# Reading the interface of a minibinder and a deazaflavin-dependent oxidoreductase

The target is a nitroreductase family deazaflavin-dependent oxidoreductase: MDPAIRAAIEITPAAGTRDRIVDITTTGRRTGRPRRIEIFFYRAAGRTYLCSGTSGRPTSWYANLLAHPDFTFHLKQGIRSDIRARAVPVTDQEERRRILTEIVTDLNQPHNPGTITQPTHLRDWLDSRLVRVTFP

The starting binder is an 86-residue miniprotein: SVEEKKEELYLRLRDFARKNGFPEIEATPEERKNIPRVVSNLFRKKIITDKAYRAMMRFIKKIIKELGLIDYMNPGYLQVDDDEDE

This is the structural model for those sequences.
């Protein structure tokens, strides 16, 4: 992997919210058509994750990835790169809790501007849609 | 200041809700520091509809961009997926 691409993906510990912004292009579950959306990515234990975060509402990107796990991960902050990726759903409840705890801990680091005024609450994320991202 | 910009975000959201016939958004000074979370909680409590939630979150993201607030916002409260793209 190109070092610049690696640096853009491996963004902890000092990352801000902007550094987490990517697009993903998934395959529409019903239509088979490419679906490009903006999303945040997260890091935990040296791995990359997508997470729905807050509301518990169903998400199209998660349903699409369950049906067709190969997708494109689009870097667009500073460096533009389209990277082949594969999603692995995280469904084991203990594993989910560990990963979500690490993500929340990373977001709540004292030097993260987003946490200065409002910390992330793990309770708000417990029912999140969660996938691990691999880059073949 | 970041606090003044977050207050402006709150005031603009209240105006947007009023103009669109959505329930009035009332937030304490502490709650105004994380308006996306306030809106998410209203949705989880079923006080606002899914349509209202999506409209408010899209508006919030627009104002965050206009005010240069992105690095002062928590990403976990900003994600909205549009079911119509499925």
């Amino acid at each position: 992997m190109d070092p610049a691409i690696r640096a853009a993906i491996e963004i902890t510990p000092a990352a801000g919210t902007r550094d987490r912004i990517v697009d993903i292009t998934t395959t529409g579950r019903r239509t088979g058509r490419p679906r490009r959306i903006e999303i945040f990515f997260y890091r935990a234990a040296g791995r990359t994750y997508l997470c729905s975060g807050t509301s518990g509402r169903p998400t199209s990107w998660y349903a699409n990835l369950l049906a067709h796990p190969d997708f494109t991960f689009h870097l667009k902050q500073g460096i533009r790169s389209d990277i082949r990726a594969r999603a692995v759903p995280v469904t084991d409840q203990e594993e989910r809790r560990r990963i979500l705890t690490e993500i929340v801990t990373d977001l709540n680091q004292p030097h993260n501007p987003g946490t200065i005024t409002q910390p992330t609450h793990l309770r708000d994320w417990l029912d999140s849609r969660l996938v691990r991202v691999t880059f073949p | 200041s970041v606090e003044e910009k977050k207050e402006e975000l709150y005031l603009r959201l209240r105006d947007f809700a009023r103009k669109n016939g959505f329930p009035e958004i009332e937030a304490t000074p502490e709650e105004r520091k994380n308006i996306p979370r306030v809106v998410s909680n209203l949705f989880r409590k079923k006080i606002i509809t899914d349509k209202a939630y999506r409209a408010m979150m899209r508006f919030i993201k627009k104002i965050i961009k206009e005010l240069g607030l992105i690095d002062y916002m928590n990403p976990g409260y900003l994600q909205v997926d549009d079911d119509e793209d499925e």

The binder's second and third helices face the target loop from Thr54 to Arg57. Its long tail crosses target Thr17, Phe40 and Tyr42 and also meets the loop from Pro113 to His121. All structures and outcomes here come from a predictive model, and none has been tested in the lab. Each variant changes the binder and is compared with the baseline, the best design up to that point.

## The binder's loops and tail

What do K33R and I70P do together? Computed binding goes down sharply. In the baseline, binder Lys33 rests against target Gln118, and binder Ile70 against target Thr17, Arg18 and Ile21. The variant cannot be placed reliably on the target, so there are no new contacts to read. Proline may restrict the tail's backbone while removing useful packing, but the pair does not separate the two substitutions.

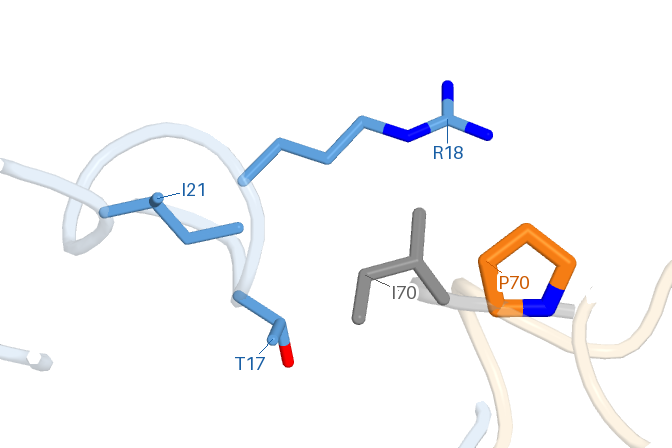
I70P beside target Thr17, Arg18 and Ile21, with the old side chain in gray, the new one in orange and target residues in blue. Only one of the repeated predictions is pictured each time, with dashes for its possible hydrogen bonds; the text counts only contacts that most of the models share.

How about D81Y with E86I? Predicted binding holds steady. Binder Asp81 hydrogen-bonds to the backbone of target Ser60 and Trp61, whereas tyrosine lies against target Ile39 and Trp61. Binder Ile86 settles on target Ser60. The new packing may simply offset the lost polar contacts.

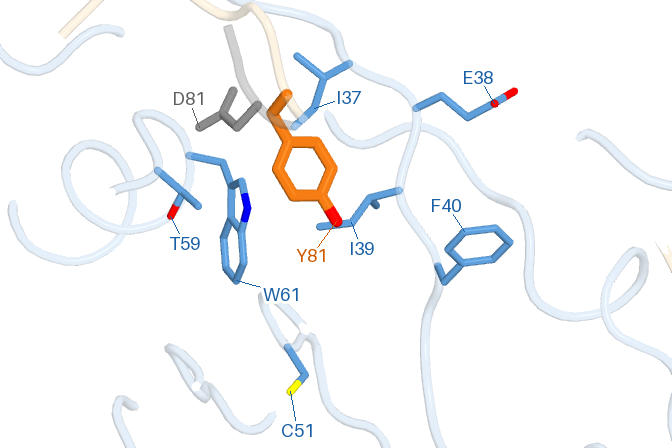
D81Y with target Ile39, Phe40, Thr59 and Trp61.

What happens when K33R is paired with N34F? The predicted effect is neutral. Binder Arg33 lets go of target Gln118, while Phe34 keeps asparagine's contact with that residue and adds target Thr117. Arginine is tolerated here, which makes proline the likelier cause of the earlier drop.

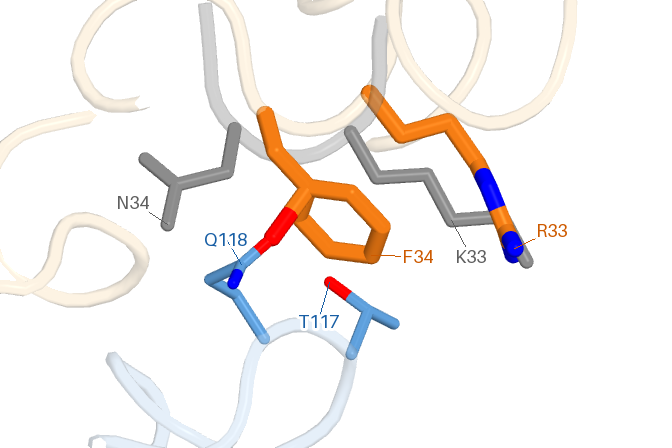
N34F and K33R near target Thr117 and Gln118.

## Between target Thr54 and the Pro113–His121 loop

Where do F43Y and Y77L leave the design? It ranks about level with the baseline. Binder Tyr77 lies against target Thr54 and Asp124, hydrogen-bonding to Asp124 and the His121 backbone. Leucine keeps only the Thr54 packing, and binder Tyr43 just grazes target Arg57. Tyr77's hydrogen bonds look dispensable, although a new one from binder Arg37 to the target Pro119 backbone may compensate.

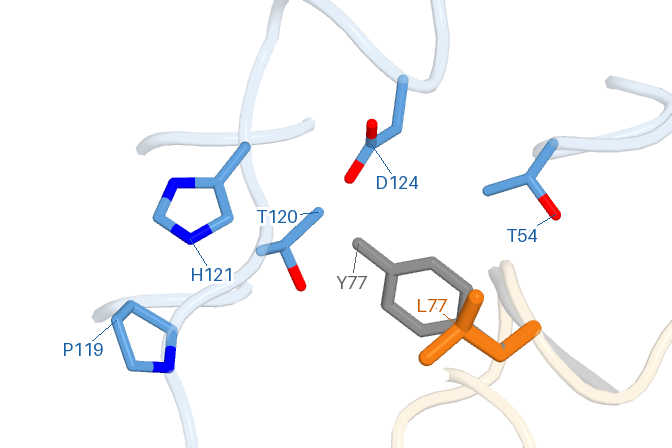
Y77L with target Thr54, His121 and Asp124.

And K61H with Y77R? This variant ranks worse. Binder Arg77 forms a salt bridge with target Asp124 and a hydrogen bond with Thr54, while position 61 hardly reaches the target in either form. Farther away, binder Asp71 loses its bond to the target Thr17 backbone. That loss may matter, and an appealing charge pair evidently guarantees nothing.

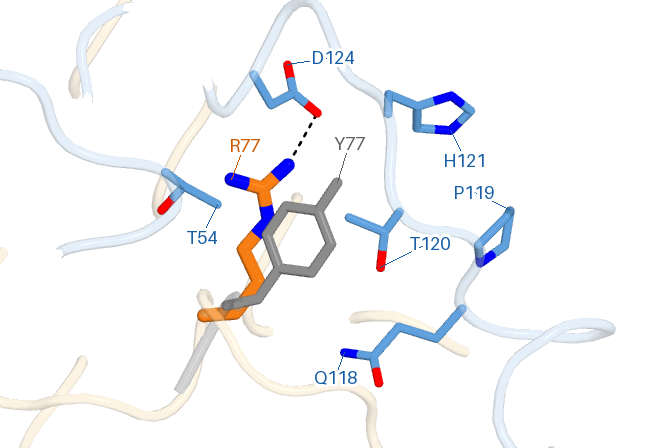
Y77R with target Thr54, His121 and Asp124.

What follows from Y53P and N74H? The predicted effect is negative. Binder Tyr53 covers target Ser55 and Arg57, but proline makes no lasting contact and can distort its helix. Binder His74 trades asparagine's hydrogen bond to target Thr120 for bonds to Thr115 and the Leu107 backbone. The whole binder shifts, and either substitution could be responsible.

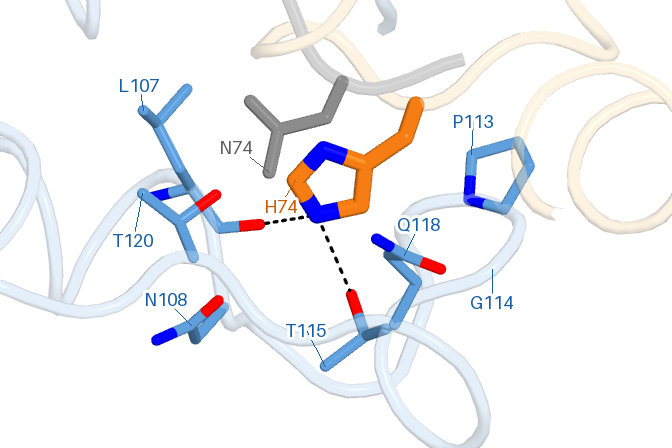
N74H among target Leu107, Pro113, Gly114, Thr115 and Thr120.

How does F43Y fare alongside Y77D? Computed binding goes up, and both substitutions enter the baseline. Binder Asp77 gives up tyrosine's contacts with target His121 and Asp124 and hydrogen-bonds to Thr54. Binder Tyr43 rests on target Arg57, while binder Arg37 leaves target Asp124 for the Pro119 backbone.

This variant differs from the leucine version only at position 77, so aspartate is favored over leucine there. A short polar side chain may fit best beside target Thr54, since the longer arginine also bonds to it but comes with no predicted gain.

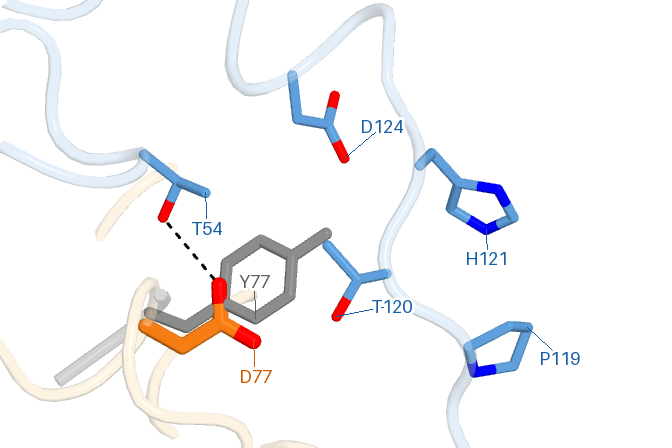
Y77D with target Thr54, Pro119, His121 and Asp124.

What comes of I60V and Y72H? The ranking hardly moves. Binder position 60 has no stable contact with the target before or after. Histidine at 72 loses tyrosine's packing on target Pro113 and finds no replacement. The hydrogen bonds from binder Gly76 and Asp77 to target Thr54 also disappear, so the contacts do not explain the even result.

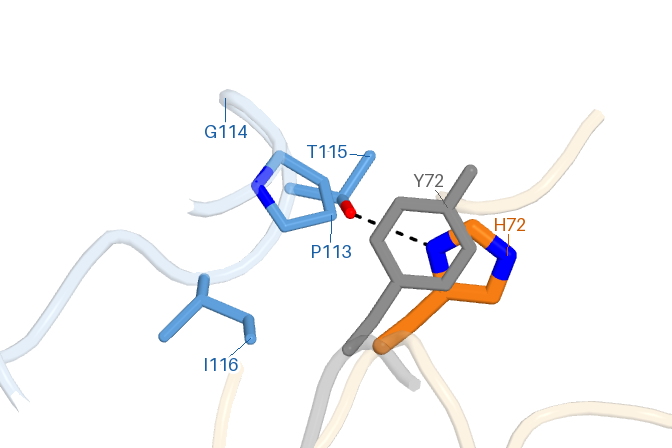
Y72H beside target Pro113, Gly114 and Thr115.

What if Y53H is combined with D77Y? Computed binding goes down. The restored binder Tyr77 recovers its contacts with target His121 and Asp124, but lacks aspartate's hydrogen bond to Thr54. Binder His53 stays on target Arg57. The result fits a preference for aspartate at 77, though histidine could contribute.

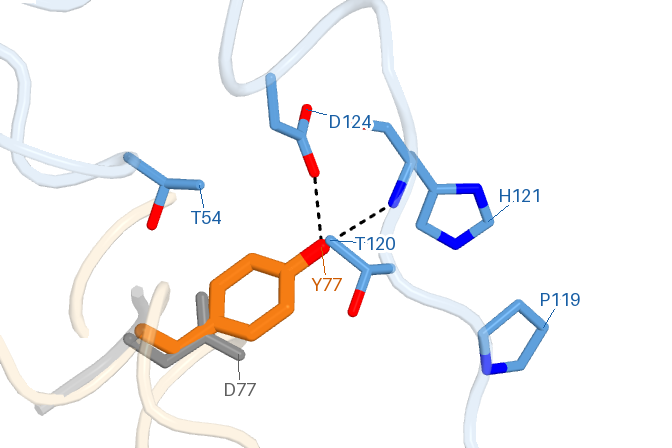
D77Y with target Thr54, His121 and Asp124.

## The helix faces and the tail near target Thr17

What is the effect of S40N with Y72H? The design ranks better, and this pair is carried into the baseline. Binder Ser40 only brushes the target, whereas the longer asparagine hydrogen-bonds to target Thr54 and packs against Ser55. Binder His72 now lies on target Thr115 and bonds to its backbone.

Both new side chains offer polar groups to polar loops. Y72H brings no predicted gain when paired with I60V, which hints at a role for Asn40, but the two may work together.

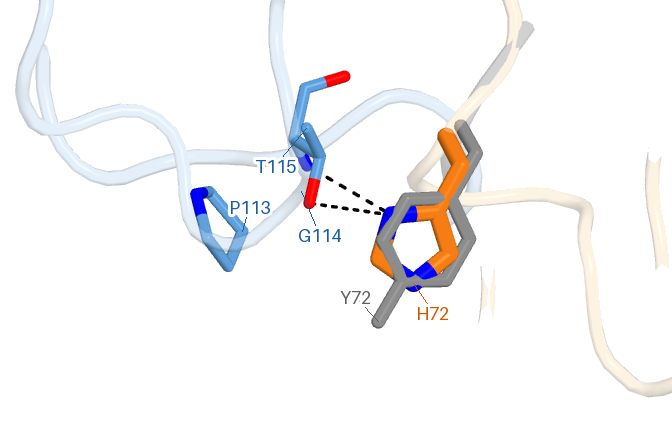
Y72H with target Pro113, Gly114 and Thr115.

How do P75I and E84D compare? Their predicted effect is negative. Binder Pro75 sits among target Thr17, Phe40, Tyr42 and Leu107, and isoleucine keeps these neighbors while adding Arg20. Binder position 84 goes from a glancing contact to none that lasts. Nearby, binder Ile70 slips off target Arg18 and binder Asp71 loses its bond to target Thr17. Proline's rigid ring may hold this stretch in shape.

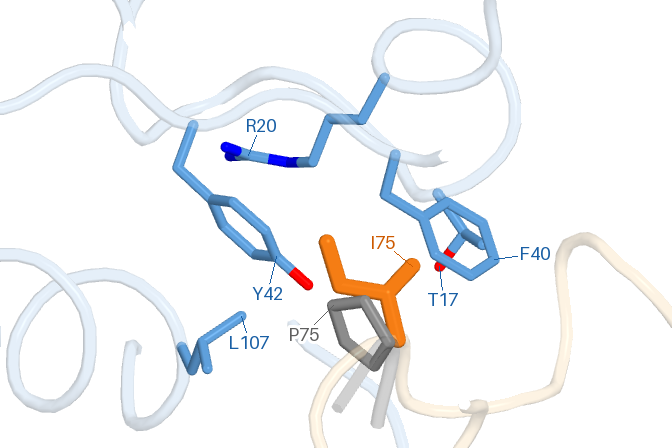
P75I among target Thr17, Arg20, Phe40, Tyr42 and Leu107.

What about Y53H with D83E? Computed binding is essentially unchanged. Binder His53 packs on target Arg57 as tyrosine does and adds a hydrogen bond, while either acid at binder position 83 skims target Ser60. Histidine's acceptance here points toward D77Y as the cause of the earlier loss with Y53H.

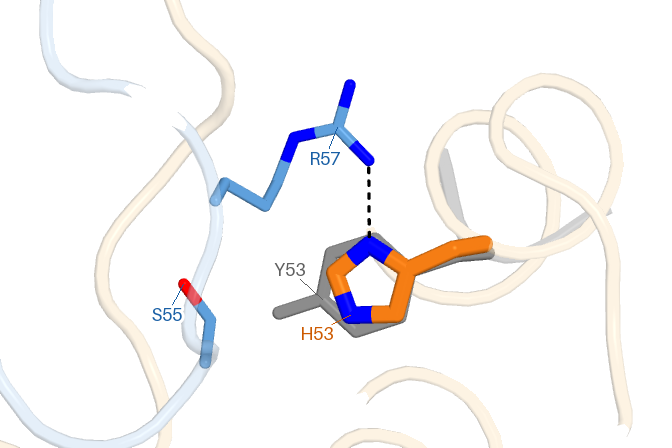
Y53H beside target Ser55 and Arg57.

How does the design respond to E30H and D71L? It ranks worse. Binder Asp71 hydrogen-bonds to the backbone of target Thr17 and Arg18, which leucine's side chain cannot do, so it merely leans on Arg18. Binder His30 still bonds to target Gln118, now through its own backbone. Losing the aspartate is a plausible cause, though it is not tested alone.

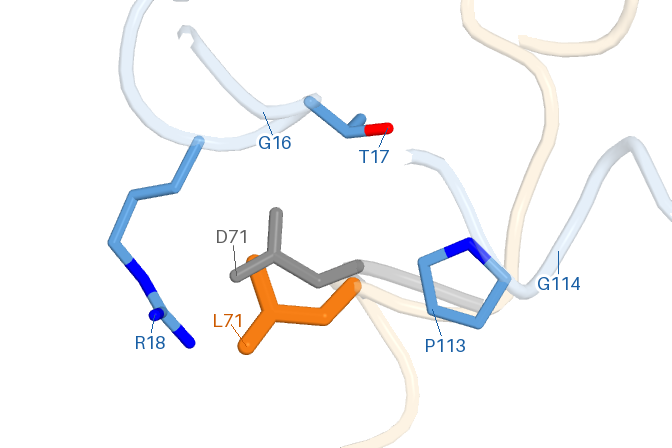
D71L with target Gly16, Thr17 and Arg18.

## The tail near target Ser60 and Gln118

What do K61L and D83E bring? The predicted effect is negligible. Binder Leu61 just reaches target Glu38, where lysine has no persistent contact, and binder Glu83 gains a backbone hydrogen bond to target Ser60. These peripheral contacts seem to count for little.

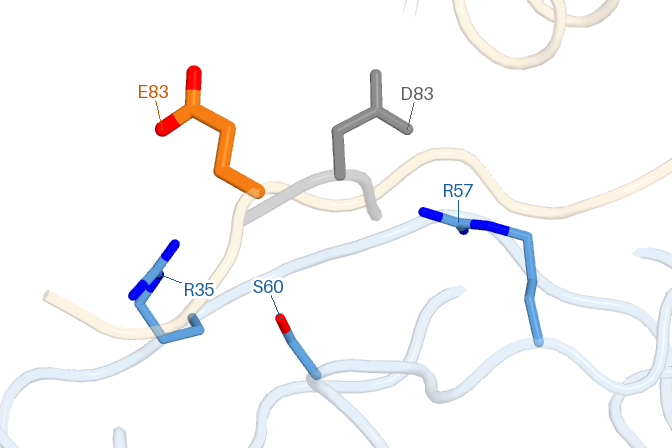
D83E near target Arg35, Arg57 and Ser60.

Where does N74L with D82F land? It ranks much the same as the baseline. Binder Asn74 hydrogen-bonds to target Thr120 and the Gln118 backbone, whereas leucine packs against Ile116 and Pro119. Binder Phe82 loses aspartate's faint contact with target Arg57. Hydrophobic packing may stand in for the polar bonds at 74.

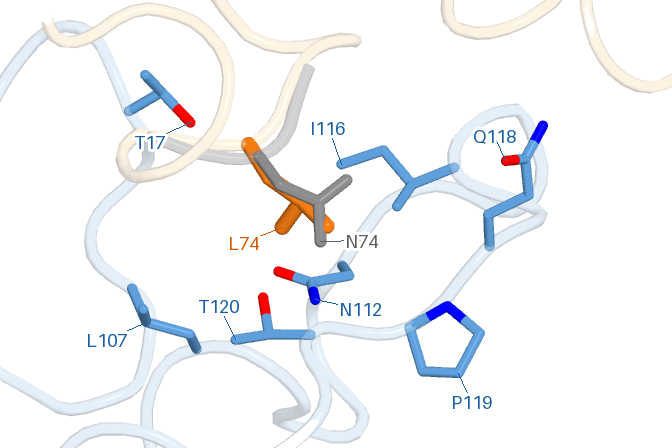
N74L with target Ile116, Gln118, Pro119 and Thr120.

And what of Y43R with N74H? Computed binding goes down. Binder Arg43 lies against target Gly56 instead of Arg57, perhaps because the two positive charges repel. Binder His74 keeps the bond to the target Gln118 backbone and packs on Ile116 and Pro119, but loses Thr120. Both His74 variants rank worse, yet each also removes an aromatic ring from target Arg57, so the cause remains open.

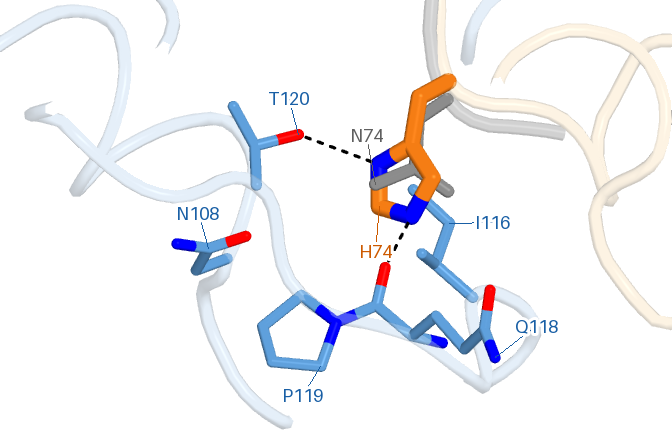
N74H with target Ile116, Gln118, Pro119 and Thr120.

## What this target wants

The best design carries S40N, F43Y, Y72H and Y77D. It ranks far better than the start, and its interface is predicted with confidence.

Its sequence is: SVEEKKEELYLRLRDFARKNGFPEIEATPEERKNIPRVVNNLYRKKIITDKAYRAMMRFIKKIIKELGLIDHMNPGDLQVDDDEDE

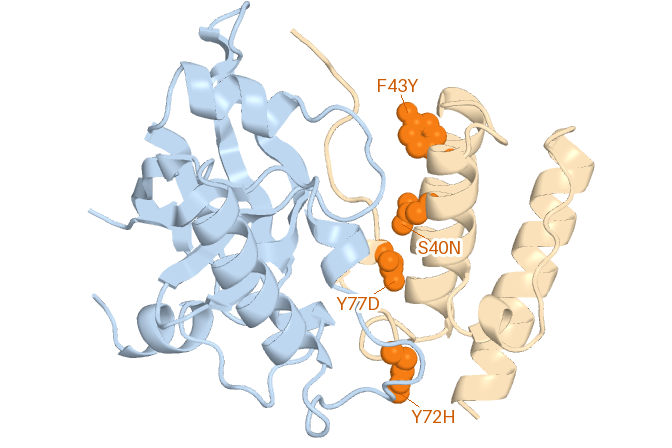
The final complex, with the target in pale blue, the binder in pale orange and side chains that differ from the start as orange spheres.

The predictions favor compact polar side chains around target Thr54, supplied by binder Asn40 and Asp77. At target Arg57, they favor rings at binder positions 43 and 53, with Asp50 providing a salt bridge. Tyrosine or histidine serves at 53.

In the tail, they favor Ile70 for packing, Asp71 for hydrogen bonds to the target Thr17–Arg18 backbone, and Pro75 in the largely hydrophobic patch at target Phe40, Tyr42 and Leu107. Binder His72 and Asn74 engage the target loop from Thr115 to Thr120, although leucine is tolerated at 74. Changes at binder positions 81 to 83 and 86 make little predicted difference.

Since all substitutions come in pairs, the cautions are inferences. The predictions argue against proline at binder positions 53 or 70, arginine at 43, histidine at 74, long or bulky side chains at 77, and swapping Asp71 or Pro75 for a branched hydrophobic residue.